Mutations in a nanobody designed against a phage connector protein

The target was a phage gp6-like head-tail connector protein: MPMPTLADLKTHLRIRHGHEDADLQMKLDAAIDNASQFINRPIPWTDEAGDPVDVPNSVRLGILIIAAELYSNREQSVVGTIYTSIPKAENMLHFYRVGLGI

The starting nanobody, numbered sequentially along its chain, was: QVQLVESGGGLVQAGGSLRLSCAASGSFSGTFAQGWYRQAPGKERELVAAITSSGITTYADSVKGRFTISRDNAKNTVYLQMNSLKPEDTAVYYCNFLMLLTLGGSYLLASYWGKGTPVTVSS

Folding the sequences together gives this model.
Amino acid sequence: MPMPTLADLKTHLRIRHGHEDADLQMKLDAAIDNASQFINRPIPWTDEAGDPVDVPNSVRLGILIIAAELYSNREQSVVGTIYTSIPKAENMLHFYRVGLGI
Amino acid sequence: QVQLVESGGGLVQAGGSLRLSCAASGSFSGTFAQGWYRQAPGKERELVAAITSSGITTYADSVKGRFTISRDNAKNTVYLQMNSLKPEDTAVYYCNFLMLLTLGGSYLLASYWGKGTPVTVSS
Repeated sequence: MPMPTLADLKTHLRIRHGHEDADLQMKLDAAIDNASQFINRPIPWTDEAGDPVDVPNSVRLGILIIAAELYSNREQSVVGTIYTSIPKAENMLHFYRVGLGI
Repeated sequence: QVQLVESGGGLVQAGGSLRLSCAASGSFSGTFAQGWYRQAPGKERELVAAITSSGITTYADSVKGRFTISRDNAKNTVYLQMNSLKPEDTAVYYCNFLMLLTLGGSYLLASYWGKGTPVTVSS
């Protein structure tokens, strides 16, 4: 699958307007970096021959779930810390993790 | 734990410049994005500028070409250079750090917010 786009995120969130596009794009980019840190590999990654690997459907969905969570939390006007567990995204990404030292 | 301290706000005339700083204390390994939001009275908080851990920057359309986000990883600090300020830029500016935490094997997102620094741009 291709990398998720702003249009994909807006469809996932059922957003039909454009006035939050900068914030949504930032959340998508941040979600990709978050997912990449979790699985300990670049997204997209390369195979043994150095060719780009198509992003698995579960990784694509995991990115969208993370971005949606970041968007949902934007409405909390708060000094301090907000912790959020996202077990559905974790489950989508876990199979593709590398480099675990356990 | 992480504490965020914003500085650099204040009163400035239209056309002027300010530089905001947001310094993080404590451990903040696992940061995947840092940014600035602003909220004017009676309005929703909006993104101003952000930078991801991979270096991708995003700006609100209303500030492109006038504001620049940057960071100094050695100092755990993110900056917002604000040039050509307009009265419409008047707001409280909040910095935000987004972090991935692993607590006992759990996958957690942490969102840290500063107290905010007021910026007033007079005409």

All structures and changes in binding described here were computed from predicted interfaces, and none was measured.

The first variant changed the nanobody's S to G at position 54 in CDR2 and, in CDR3, L to M at 100, Y to F at 107 and L to A at 108. On the target, the serine had hydrogen-bonded to D33, the leucines had met Q37, F38 and S85, and the tyrosine had hydrogen-bonded to N34. The variant was a poorer predicted binder than the starting design, which remained the incumbent. Losing both hydroxyls removed side-chain hydrogen bonds to the target's D33 and N34, a plausible cost.

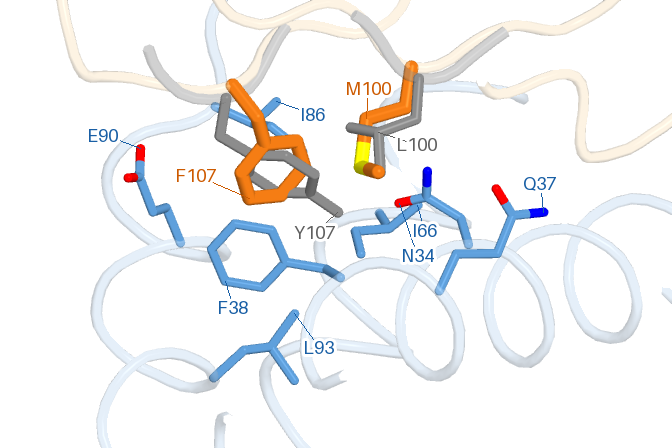
Y to F at 107 and L to M at 100 near target N34, Q37 and F38, with old side chains gray, new ones orange and target residues blue. Here and below, any dashes link polar atoms that lie close in one sampled model; the discussion ignores those that don't recur across predictions.

The next mutations, all in CDR3, were S to R at position 106, Y to L at 107, L to H at 109 and A to S at 110. The serine had no stable partner, while the others had touched the target's N34, F38, Y83, T84, I86 and E90. This variant was predicted to bind more tightly and became the incumbent. R106 formed a salt bridge with target E90, L107 lay against F38, I66 and A89 and paired its backbone with I86, and H109 hydrogen-bonded to E69. Matching the two glutamates with polar partners probably helped, although no mutation was isolated.

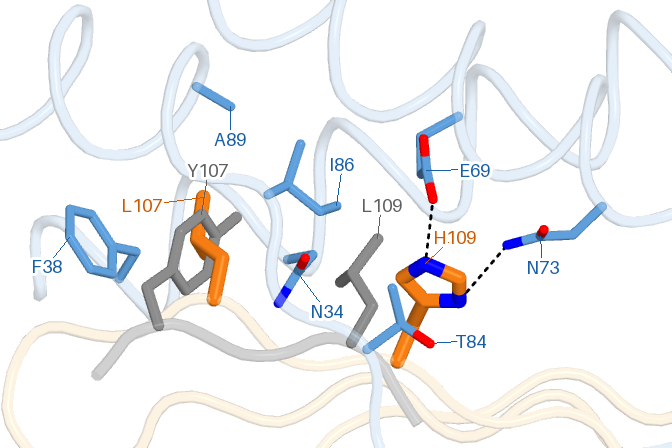
Y to L at 107 and L to H at 109 near target F38, E69 and I86.

Another variant combined T to S at position 31 and A to I at 33 in CDR1 with Y to W at 59 and Y to W at 112. The old residues had contacted the target's D33 and T81 and grazed M26 and A22. Predicted binding was essentially unchanged, and the incumbent stayed. The isoleucine settled against target M26, but neither tryptophan found much to touch.

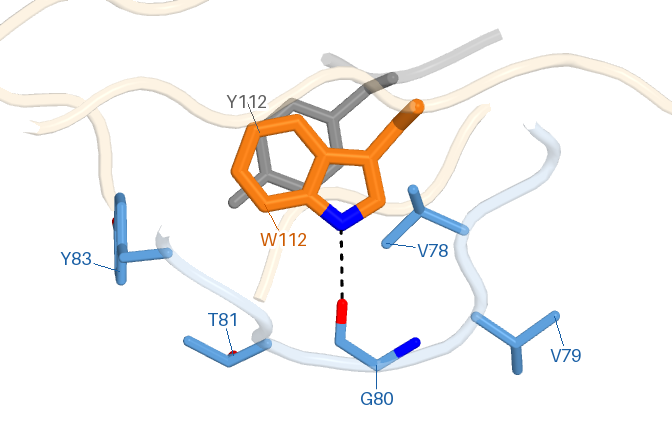
Y to W at 112 near target G80, T81 and Y83.

Next came T to I at position 58, M to Q at 99, T to S at 102 and H to L at 109. The threonines had met the target's A22, M26, Q37 and F38, the methionine had brushed Y83, and the histidine had bonded to E69. The result was a much poorer predicted binder. Q99 gained a hydrogen bond to target Y83, but leucine could not supply one to E69, and the nanobody's framework Y37 lost its bond to K27. These polar losses may have dominated.

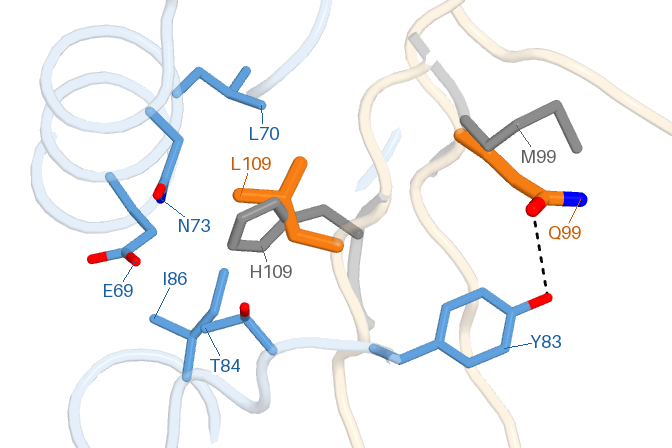
H to L at 109 and M to Q at 99 near target E69, N73 and Y83.

A further variant carried G to T at position 30, T to S at 31, T to L at 58 and S to Y at 111. The first three had touched the target's Q37 (lightly), D33, and A22 with M26, while the serine had no lasting contact. It was predicted to bind more weakly. Y111 reached target K27, L70, N73 and R74, but the nanobody's L98 and L100 left L70, suggesting that the ring disturbed existing hydrophobic packing.

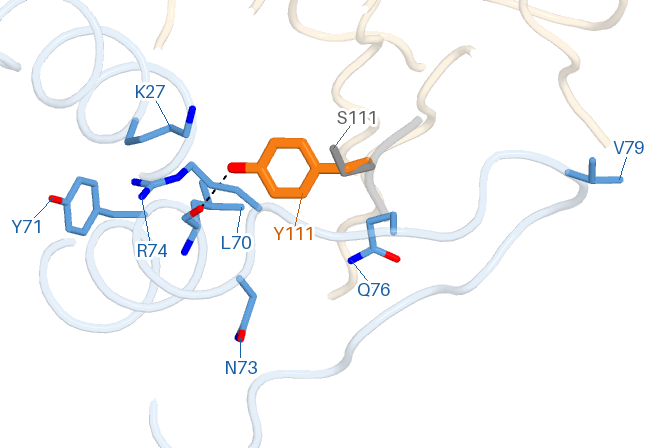
S to Y at 111 near target K27, L70, N73 and R74.

The following set was A to Y at position 50, T to R at 52, L to S at 101 and L to H at 107. On the target, the alanine had met M26, the threonine had grazed D33, and the leucines had lain against Y83 and the patch around F38. Predicted binding was far weaker. Although R52 formed a salt bridge with target D29, S101 left Y83 and H107 lacked the backbone bond to I86. Polar side chains probably suited these greasy sites poorly.

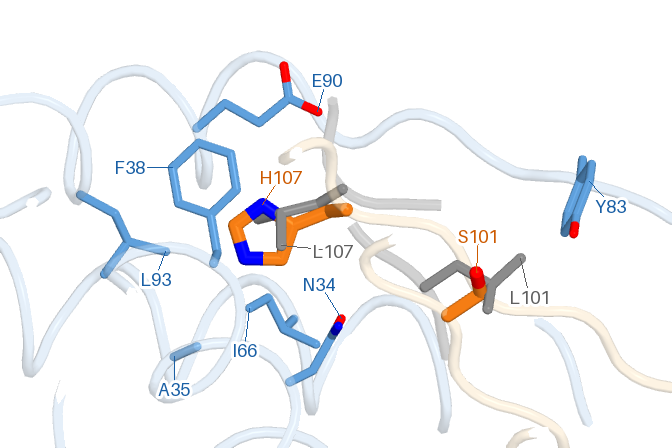
L to H at 107 and L to S at 101 near target F38, I66 and Y83.

T to E at position 58 was then combined with L to I at 100, T to I at 102 and L to F at 107. These residues had covered the target's A22 and M26, N34 and L70, Q37, and F38, respectively. This was a poorer predicted binder. The isoleucines kept the same partners, but E58 put negative charge near target D29, and F107 lost the I86 backbone bond despite broader contact. Either could have contributed.

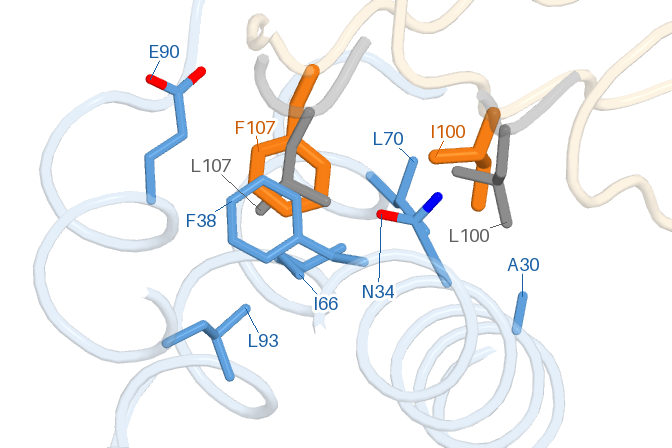
L to F at 107 and L to I at 100 near target N34, F38 and L70.

The next variant had I to R at position 56, T to V at 58, M to Q at 99 and L to I at 101. The old CDR2 pair had brushed the target's D29 and met A22 and M26, and the CDR3 pair had adjoined Y83. A better predicted binder, it replaced the incumbent. R56 formed a salt bridge with target D29, V58 rested on Q25 and M26, and Q99 hydrogen-bonded to Y83. Charge pairing was a likely contributor, while Q99, seen earlier in a much weaker predicted binder, was no guarantee by itself.

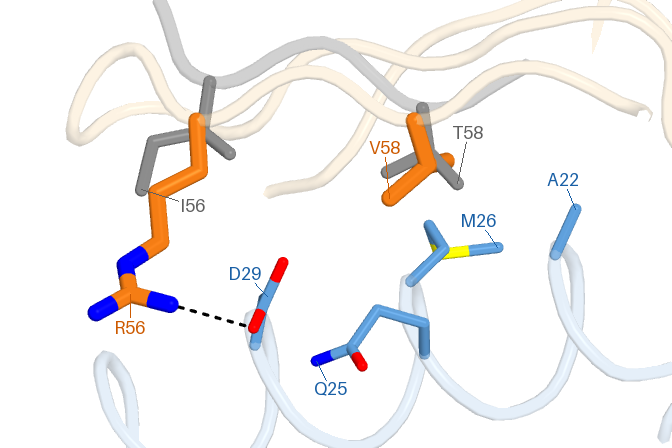
T to V at 58 and I to R at 56 near target Q25, M26 and D29.

A to G at position 33, S to G at 54, L to V at 107 and Y to R at 112 followed. The old residues had engaged the target's M26, D33, the F38 patch and, marginally, T81 and Y83. The variant was predicted to bind far more weakly and could not be placed reliably on the target. Trimming several contacting side chains together may have been responsible, but there were no dependable contacts to confirm this.

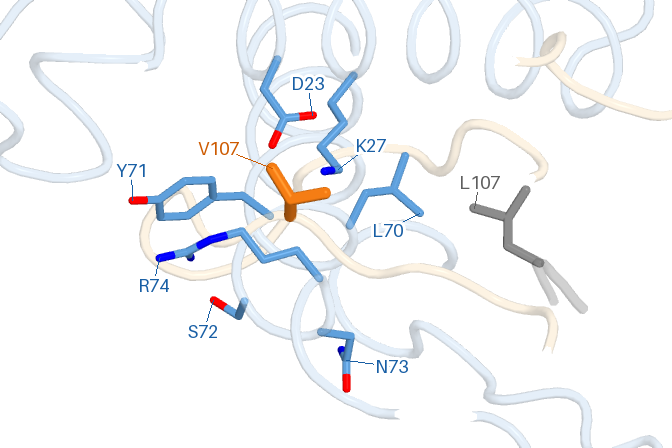
L to V at 107, with the variant overlaid on the incumbent's pose and target K27, L70 and R74 drawn.

Another combination was A to D at position 50, L to I at 98, L to V at 100 and S to Y at 110. The alanine had touched the target's M26, both leucines L70, and the serine Y83 and the I82 backbone. This was a much poorer predicted binder, and its placement was uncertain. A carboxylate beside the target's methionine and reshaped side chains at L70 were possible causes.

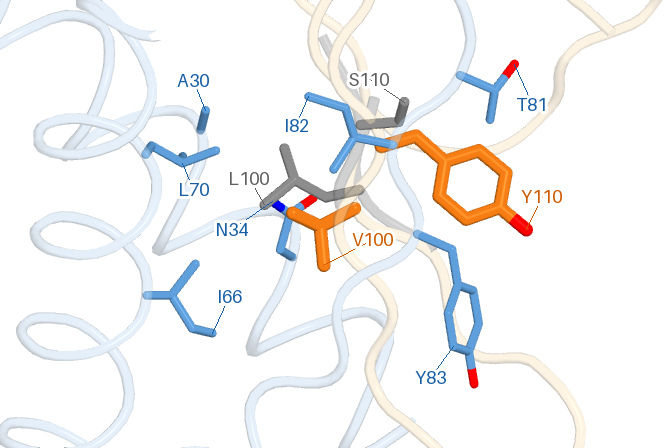
S to Y at 110 and L to V at 100 with target L70, I82 and Y83.

The next mutations were T to S at position 31, Y to L at 59, L to V at 98 and I to V at 101, replacing residues near the target's D33 and Q37, A22, L70 and Y83, respectively. Predicted binding weakened. V101 still met target Y83, but S31 and V98 only skimmed their partners, so the shorter side chains probably fitted more loosely.

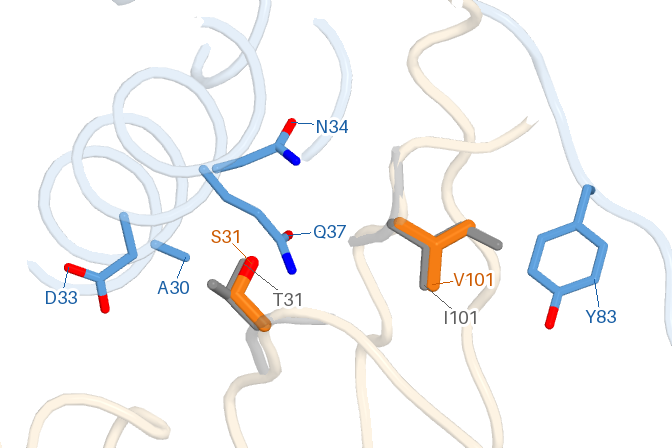
T to S at 31 and I to V at 101 near target D33, Q37 and Y83.

T to D at position 31 came with G to K at 105, L to I at 107 and S to G at 111. The threonine had met the target's D33 and Q37 and the leucine the F38 patch, while the other two were peripheral. The variant was predicted to bind about as tightly as the incumbent, which was retained. I107 preserved contact with target F38 and the I86 backbone bond, suggesting that it could stand in for leucine.

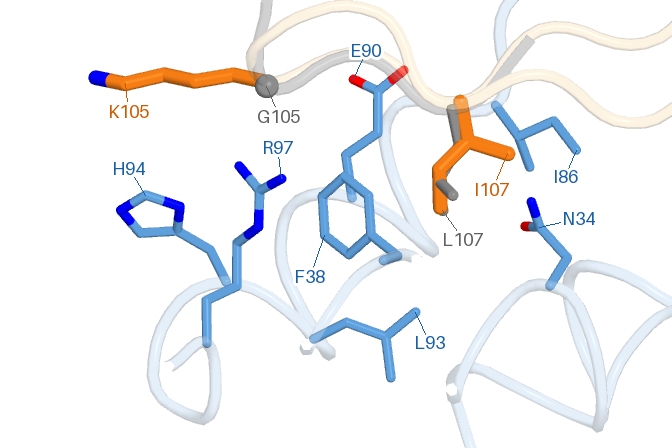
L to I at 107 and G to K at 105 near target F38, I86 and E90.

A CDR3 variant introduced G to E at position 105, R to N at 106, L to S at 107 and H to N at 109. The glycine had been marginal, whereas the others had held the target's E90, F38 and E69. It was a poorer predicted binder. The nanobody shifted, those three anchors were lost, and N109 paired its backbone with target Y83 instead of T84. Short polar side chains apparently could not hold the loop in register.

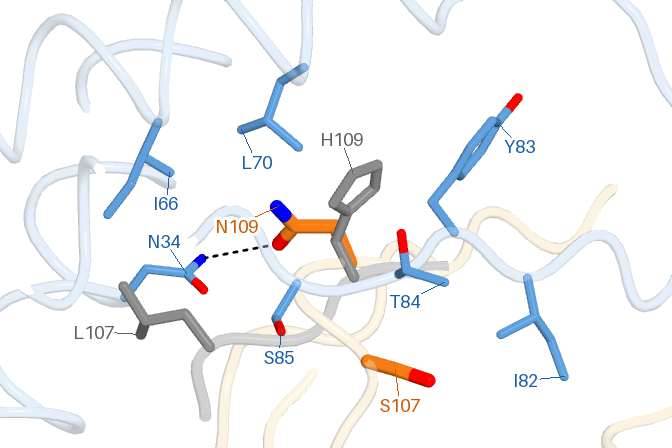
H to N at 109 and L to S at 107 near target Y83, T84 and S85.

Then came V to D at position 58, L to E at 100, T to S at 102 and S to Y at 110, whose predecessors had touched the target's Q25 and M26, N34 and L70, F38, and I82 and Y83. The variant was predicted to bind more weakly. D58 sat near target D29, and E100 gave up L70 for a hydrogen bond to Q37. Repulsion and lost hydrophobic contact were likely costs.

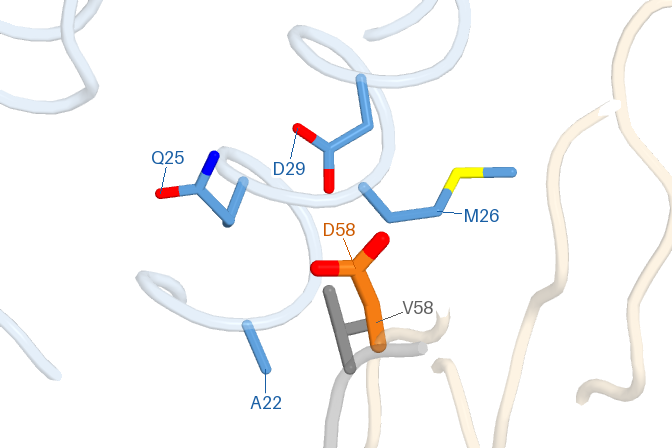
V to D at 58 near target Q25, M26 and D29.

A double mutant carried V to Y at position 58 and L to Y at 107, replacing residues against the target's M26 and F38. It was a poorer predicted binder. The tyrosines hydrogen-bonded to target D29 and N34, but the I86 backbone bond and the nanobody's S54 bond to D33 disappeared, perhaps because the rings were too bulky.

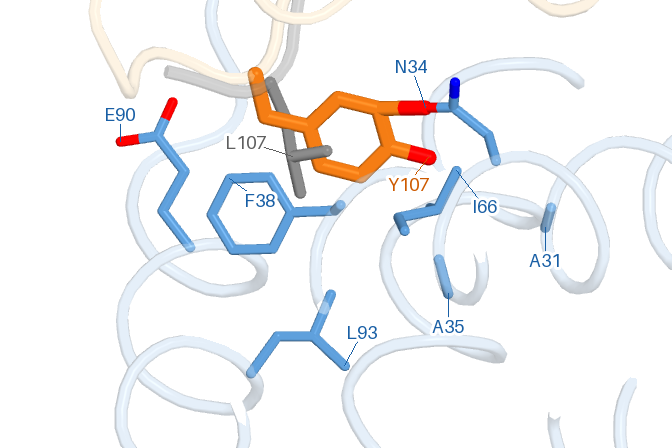
L to Y at 107 near target N34, F38 and E90.

In CDR1, F to T at position 28 and F to N at 32 replaced residues with no persistent target contact. The variant was predicted to bind more tightly and became the incumbent. Neither new residue engaged the target steadily, so contacts did not explain the gain.

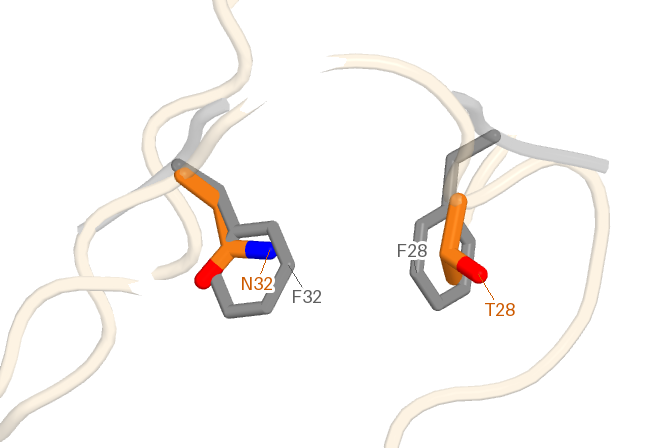
F to T at 28 and F to N at 32, with no target residue near enough to draw.

This design was the best overall and a far better predicted binder than the start, although its modelled interface was only moderately certain. Its sequence was: QVQLVESGGGLVQAGGSLRLSCAASGSTSGTNAQGWYRQAPGKERELVAAITSSGRTVYADSVKGRFTISRDNAKNTVYLQMNSLKPEDTAVYYCNFLQLITLGGRLLHSSYWGKGTPVTVSS

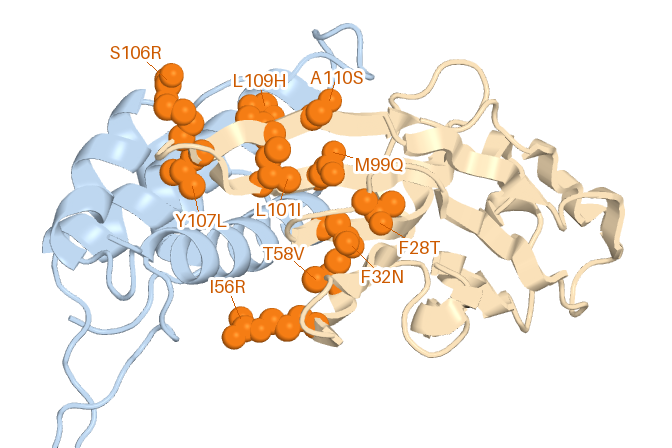
The final complex, with the target pale blue, the nanobody pale orange and side chains that differ from the start as orange spheres.

The predictions favored a CDR3 whose backbone paired with the target's G80, T84 and I86, with nanobody leucine or isoleucine at 107 against F38 and leucines at 98 and 100 against L70. Target Y83 was met by the nanobody's aliphatic 101 and polar 99 and 110. The target's acidic residues were matched by arginines at 56 and 106 for D29 and E90, histidine at 109 for E69, serine at 54 for D33 and framework Y37 for D23, while small residues at 50 and 58 covered M26. The predictions disfavored acids or large side chains at 58, aromatic or small polar residues at 107, and shortening the leucines at 98 and 100. Because mutations always came in groups, these preferences remained inferences.